# Mutating a minibinder against a YCII-related domain

The surface this binder covers is part helix and part loop, with nonpolar side chains and glycines lying among charged groups. It belongs to a YCII-related domain-containing protein from Actinomycetes, and the binder is a helical miniprotein of 83 residues.

Target sequence: MPKYLVLFNQEWVPELTDDDVEAARQRTGPLIAEMEAAGVLICAGGLDDSPAVSVDATTGTPVFTDGPYAETKEHLGGFTAIDVPDLDAARYWGGRIAVACGWPQEVRRFQ

Starting binder: SRYGPNMTAEDFVELRQTTADNVLDLLRELKRTDAAKFAPLRSDMAEYIDFLGAQMRKYGLADDPLVRRFYDDLQRRLAAFDQ

The target's helices present Trp12, Asp20, Arg91, Tyr92, Gly95, Arg96 and Val99, while its loops add Pro14, Glu15, Gly102 and Pro104. The binder meets them with its first and second helices. Each trial mutates the best design so far, called the template, and is compared with it. All structures and effects on binding are computed estimates, untested by experiment.

## Trial 1: Met45→Pro

Met45→Pro is predicted to be severely damaging. In the binder's second helix, methionine only grazes target Val99, yet with proline the model finds no reliable binding arrangement. Proline lacks a backbone amide hydrogen and probably distorts this helix.

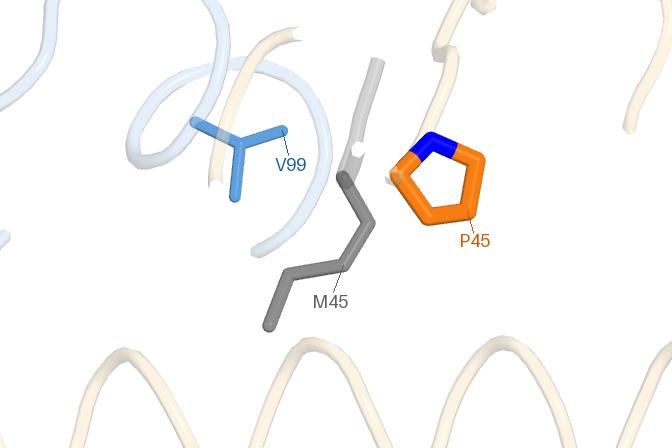
Met45→Pro near target Val99, overlaid on the template's pose, with the old side chain gray, the new one orange and target residues blue. The close-ups each come from a single predicted structure, whose polar contacts are dashed; the text counts only contacts that most of the models share.

## Trial 2: Leu41→Asp

With Leu41→Asp, predicted affinity decreases sharply. This second-helix leucine rests against target Arg96, whereas the variant cannot be placed with confidence. Aspartate might seem a natural partner for arginine, but the position probably needs nonpolar bulk against arginine's hydrocarbon stem.

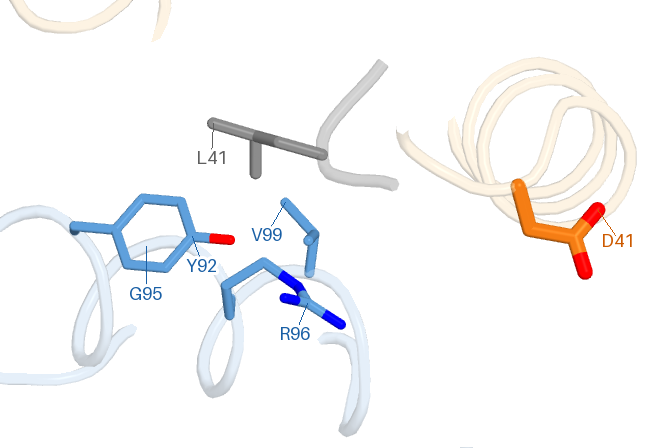
Leu41→Asp, overlaid on the template's pose, beside target Tyr92, Gly95, Arg96 and Val99.

## Trial 3: Val67→Ala

Val67→Ala is predicted to be advantageous and becomes the template. Neither side chain at this third-helix position keeps contact with the target. Elsewhere, binder Tyr3 gains a backbone-to-backbone hydrogen bond with target Glu15, and binder Pro5 settles against that same residue. The smaller side chain may help indirectly, by adjusting the binder's own packing.

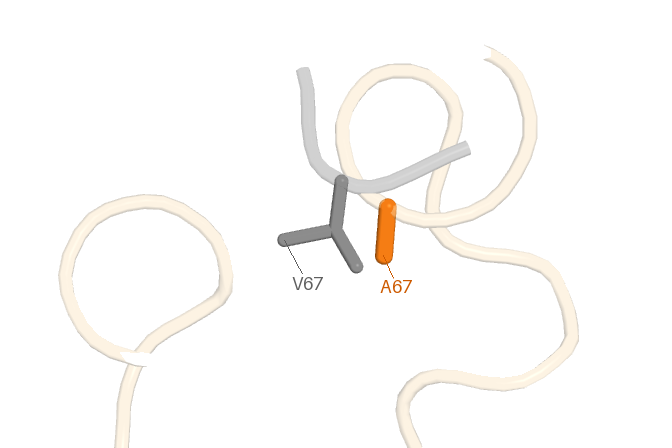
Val67→Ala, with no target residue near enough to draw.

## Trial 4: Tyr48→Phe and Gln55→Leu

The modelled interaction gets much weaker with Tyr48→Phe and Gln55→Leu, both in the second helix. Phenylalanine keeps tyrosine's contacts with target Val99 and Gly102 but lacks its hydroxyl. Leucine cannot replace glutamine's hydrogen bond to target Asp20. Either loss could be responsible.

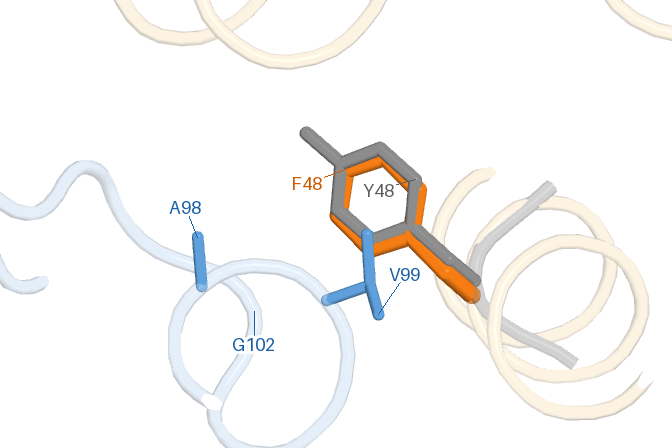
Tyr48→Phe beside target Ala98, Val99 and Gly102.

## Trial 5: Glu47→Lys

Glu47→Lys makes the binder less likely to bind, by the model. The second-helix glutamate brushes target Arg27, while lysine has no lasting partner. A positive charge near that arginine is plausibly unfavorable.

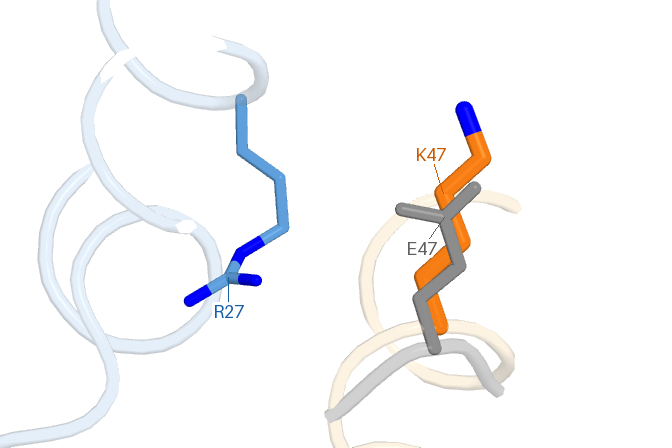
Glu47→Lys near target Arg27.

## Trial 6: Tyr48→Met

Predicted affinity decreases greatly with Tyr48→Met. Methionine retains target Val99 but loses Gly102, suggesting that a flexible chain covers this patch less well than a flat ring. Other contacts shift too: binder Leu26 moves from target Arg91 to Tyr92, binder Asp44 meets target Val99, and the Tyr3 backbone bond to the target disappears.

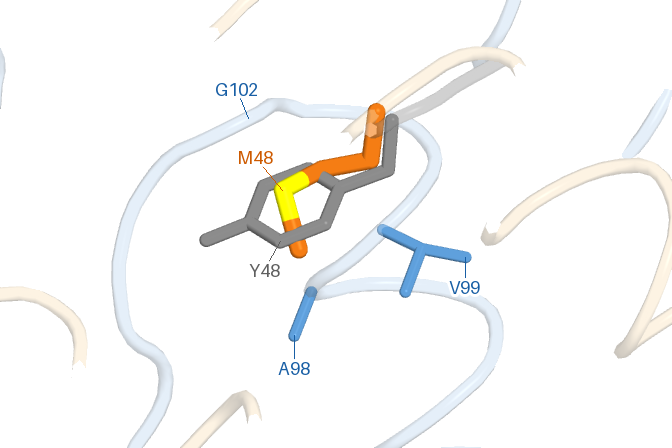
Tyr48→Met beside target Ala98, Val99 and Gly102.

## Trial 7: Pro5→Val and Tyr48→Phe

Together, Pro5→Val and Tyr48→Phe are predicted to be very damaging. Phenylalanine again preserves the contacts with target Val99 and Gly102. In the binder's N-terminal loop, valine gives up proline's contact with target Glu15, and the Tyr3 backbone bond is lost. Proline's rigidity may position this loop, though its effect is not isolated.

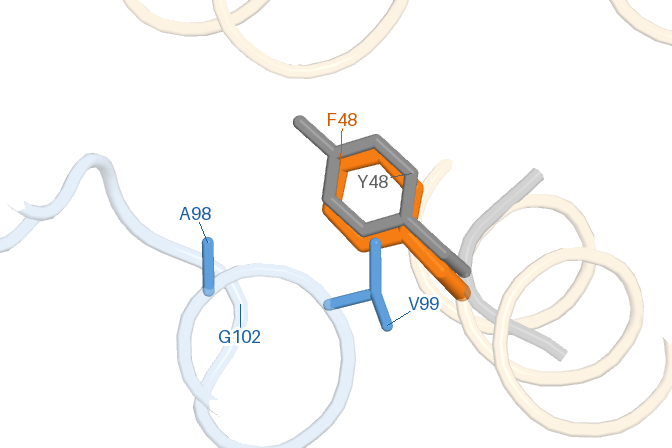
Tyr48→Phe, from the variant also carrying Pro5→Val, beside target Ala98, Val99 and Gly102.

## Trial 8: Glu47→Gly and Tyr48→Phe

Combining Glu47→Gly with Tyr48→Phe weakens the modelled interaction. Glycine drops the light contact with target Arg27 and may loosen the helix, while phenylalanine still covers target Val99 and Gly102. Binder Tyr59 gains contact with target Pro14, but Tyr3 loses its backbone bond. Each Phe48 variant so far fares worse, which hints at a role for the hydroxyl, although each carries another mutation.

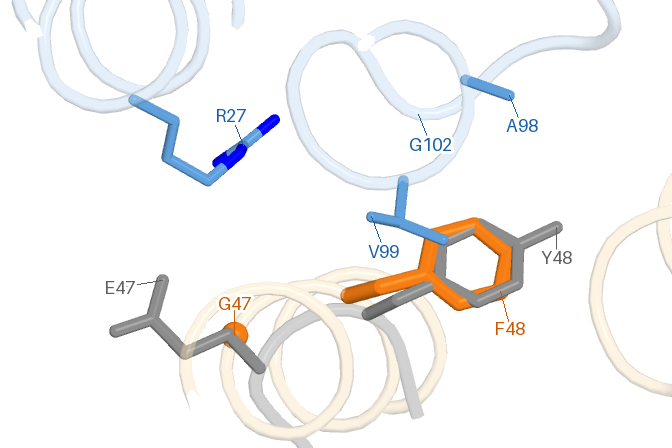
Glu47→Gly and Tyr48→Phe with target Arg27, Ala98, Val99 and Gly102.

## Trial 9: Val23→Leu and Lys58→Arg

With Val23→Leu and Lys58→Arg, the model makes binding far less likely. In the template, first-helix Val23 sits against target Gly95 and Val99, and second-helix Lys58 forms a salt bridge with target Asp20. The variant has no dependable pose. Both mutations conserve chemistry but add bulk, so crowding is a possible cause.

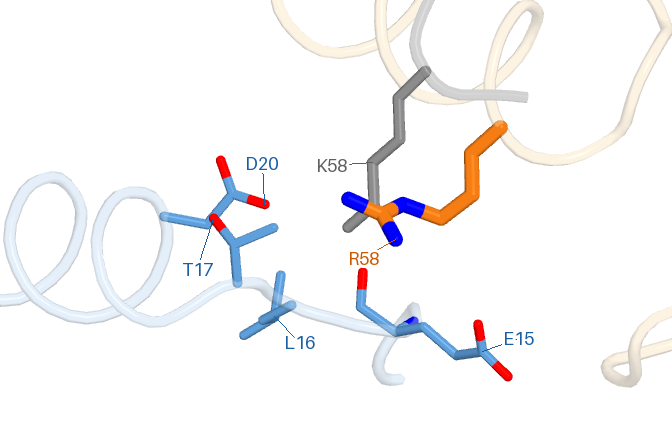
Lys58→Arg beside target Glu15, Leu16, Thr17 and Asp20.

## Trial 10: Asp44→Pro and Met45→Arg

Asp44→Pro with Met45→Arg brings a large decrease in predicted affinity. The salt bridge from Asp44 to target Arg96 and the faint contact of Met45 with target Val99 give way to an uncertain placement. Proline removes an acid and may bend the second helix, while the new arginine could repel target Arg96.

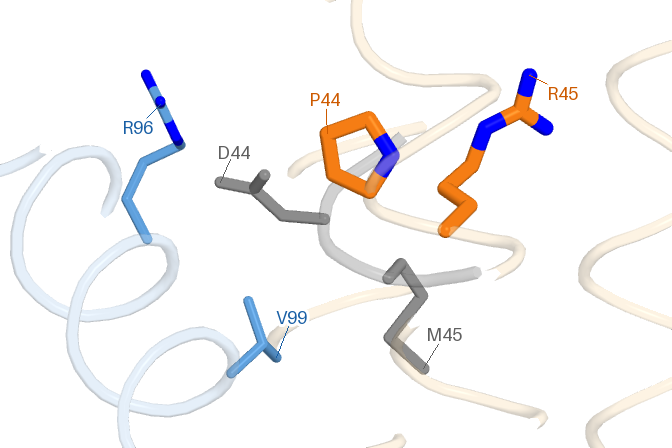
Asp44→Pro and Met45→Arg, overlaid on the template's pose, near target Arg96 and Val99.

## Trial 11: Glu47→Asp

Glu47→Asp is predicted to be tolerated, with little change, so the template stays. Like lysine earlier, aspartate loses the glancing contact with target Arg27, but it keeps the negative charge. Charge therefore seems to matter more here than touch.

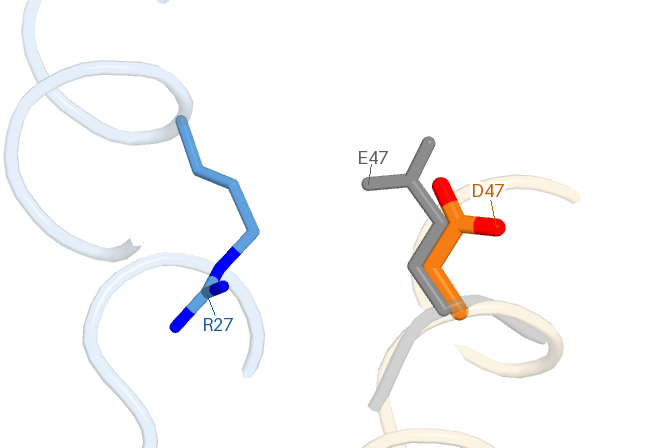
Glu47→Asp near target Arg27.

## Trial 12: Leu41→Lys and Glu47→Pro

The modelled interaction becomes far weaker with Leu41→Lys and Glu47→Pro. Leu41 lies against target Tyr92 and Arg96 in this template, and Glu47 skims target Arg27; the variant yields no trustworthy complex. A charge at a nonpolar contact and a proline within the helix are both plausible causes.

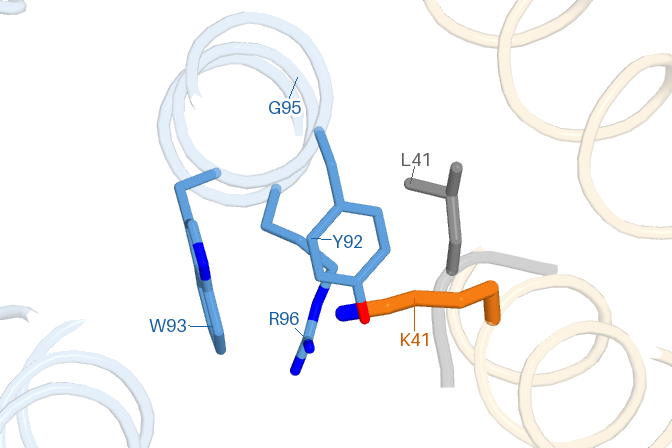
Leu41→Lys, overlaid on the template's pose, beside target Tyr92, Trp93, Gly95 and Arg96.

## Trial 13: Arg16→His and Leu74→Ala

Predicted affinity increases with Arg16→His and Leu74→Ala, and both join Ala67 in the new template. In the first helix, arginine grazes target Pro14 and Gly102, whereas histidine grazes only Gly102. Position 74, in the third helix, has no stable target contact before or after. The contacts do not explain the gain, and neither mutation can be credited alone.

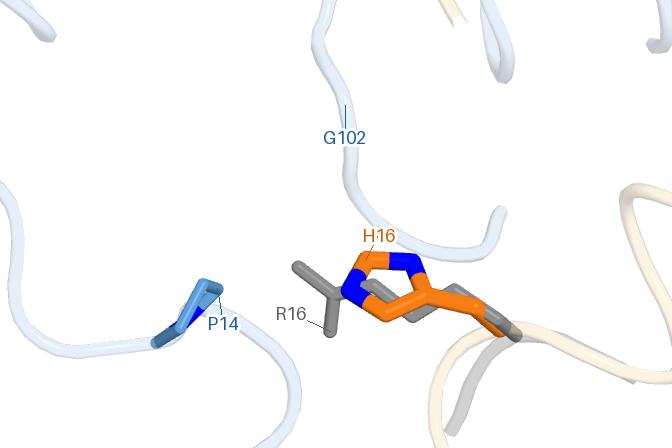
Arg16→His near target Pro14 and Gly102.

## Trial 14: Leu15→Phe and Glu29→Val

Leu15→Phe and Glu29→Val, both in the first helix, are predicted to be damaging. Leucine contacts target Pro14 and Pro104; phenylalanine keeps Pro104 but trades Pro14 for Trp12 and Trp103. Valine loses glutamate's slight contact with target Arg91. Binder Tyr3 also loses its hold on target Trp12 and Glu15, perhaps displaced by the larger ring.

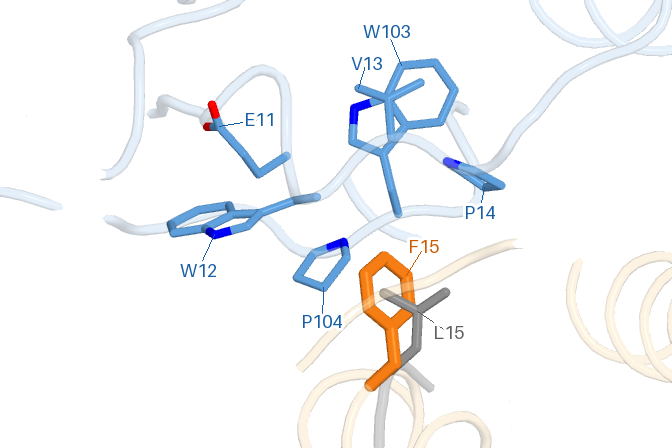
Leu15→Phe among target Trp12, Pro14, Trp103 and Pro104.

## Trial 15: Phe51→Leu and Lys58→Pro

Phe51→Leu with Lys58→Pro leaves predicted affinity about level, and the template is kept. Phenylalanine lies against target Gly102, while leucine only brushes Gly102 and Arg27. Proline forfeits lysine's salt bridge to target Asp20 and its hydrogen bond to the Glu15 backbone, and binder Tyr59 loses its own bond to that backbone. These second-helix contacts may be dispensable, though the lack of a penalty is unexplained.

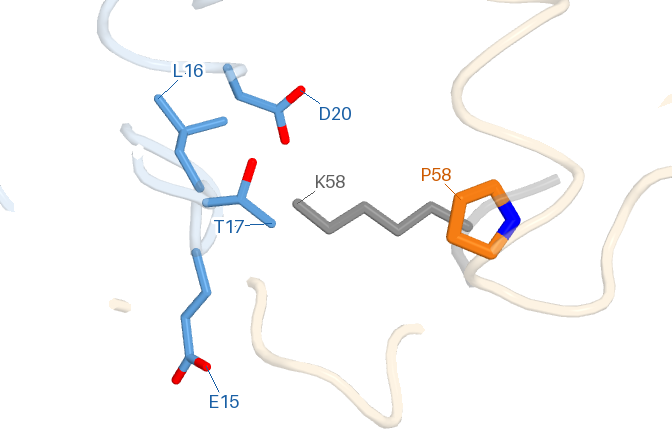
Lys58→Pro beside target Glu15, Leu16, Thr17 and Asp20.

## Trial 16: His16→Tyr

His16→Tyr is predicted to be neutral and is not carried forward. Tyrosine adds a light touch on target Pro14 to histidine's on Gly102. Binder Val23, Tyr48 and Tyr59 lose contact with target Val99, Gly102 and Glu15, respectively, and binder Glu29 nears the like-charged target Asp88. Why these shifts cost so little is unclear.

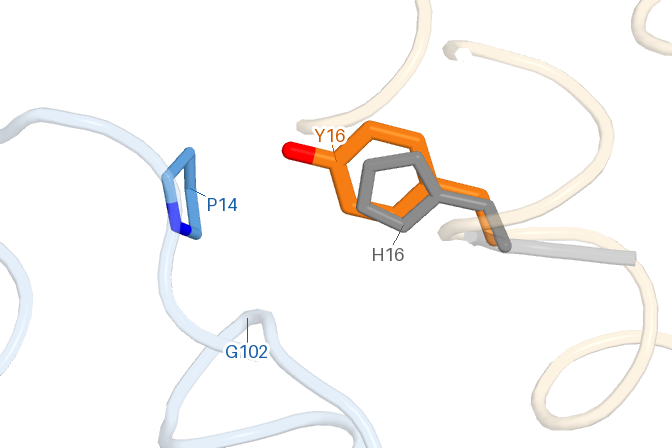
His16→Tyr near target Pro14 and Gly102.

## Trial 17: Gln55→Ile

By the model, Gln55→Ile makes binding less likely. Glutamine lightly touches target Pro14, Glu15, Leu16 and Asp20, and isoleucine keeps none of these contacts. As the earlier leucine variant also suggests, this partly polar patch probably suits a polar side chain.

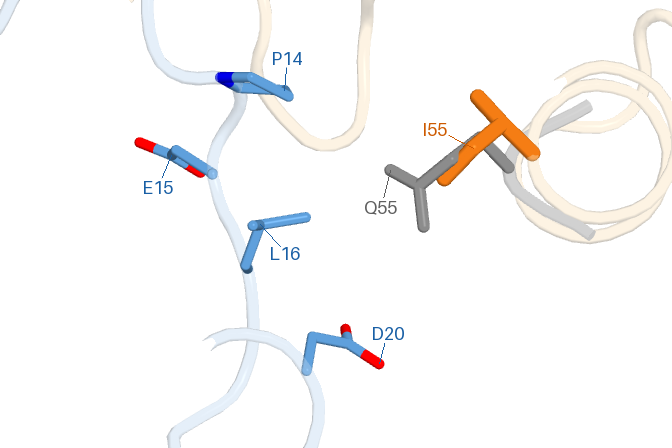
Gln55→Ile beside target Pro14, Glu15, Leu16 and Asp20.

## The resulting design

The best design comes from trial 13 and carries Arg16→His, Val67→Ala and Leu74→Ala. Its interface is confidently modelled, and it is predicted to bind far better than the starting design.

Final binder: SRYGPNMTAEDFVELHQTTADNVLDLLRELKRTDAAKFAPLRSDMAEYIDFLGAQMRKYGLADDPLARRFYDDAQRRLAAFDQ

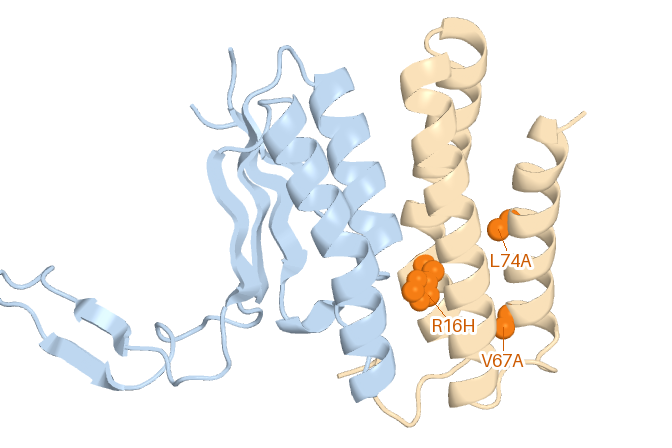
The final complex, with the target pale blue, the binder pale orange and side chains that differ from the start as orange spheres.

## What this target wants from a binder

The predictions favor nonpolar side chains along the target's helical face: binder Thr19 offers its partly nonpolar surface to Ala98, Val23 meets Gly95 and Val99, Leu26 meets Arg91, and Leu30 and Leu41 meet Tyr92. They favor tyrosine at binder position 48, over target Val99 and Gly102, and acids at positions 44 and 47, near target Arg96 and Arg27.

At the other end of the site, the preferred designs keep binder Leu15 against target Pro104, polar Gln55 near target Asp20, and the Tyr3 backbone bonded to target Glu15. Binder Phe51 and Lys58 contact the target but appear replaceable, at least together. Alanines in the third helix accompany both predicted gains.

The model argues against charge at binder position 41, lysine at 47, nonpolar replacements at 55 and proline in the middle of the second helix. Extra bulk at 15 or 23 is also suspect, although those mutations are tested only in pairs.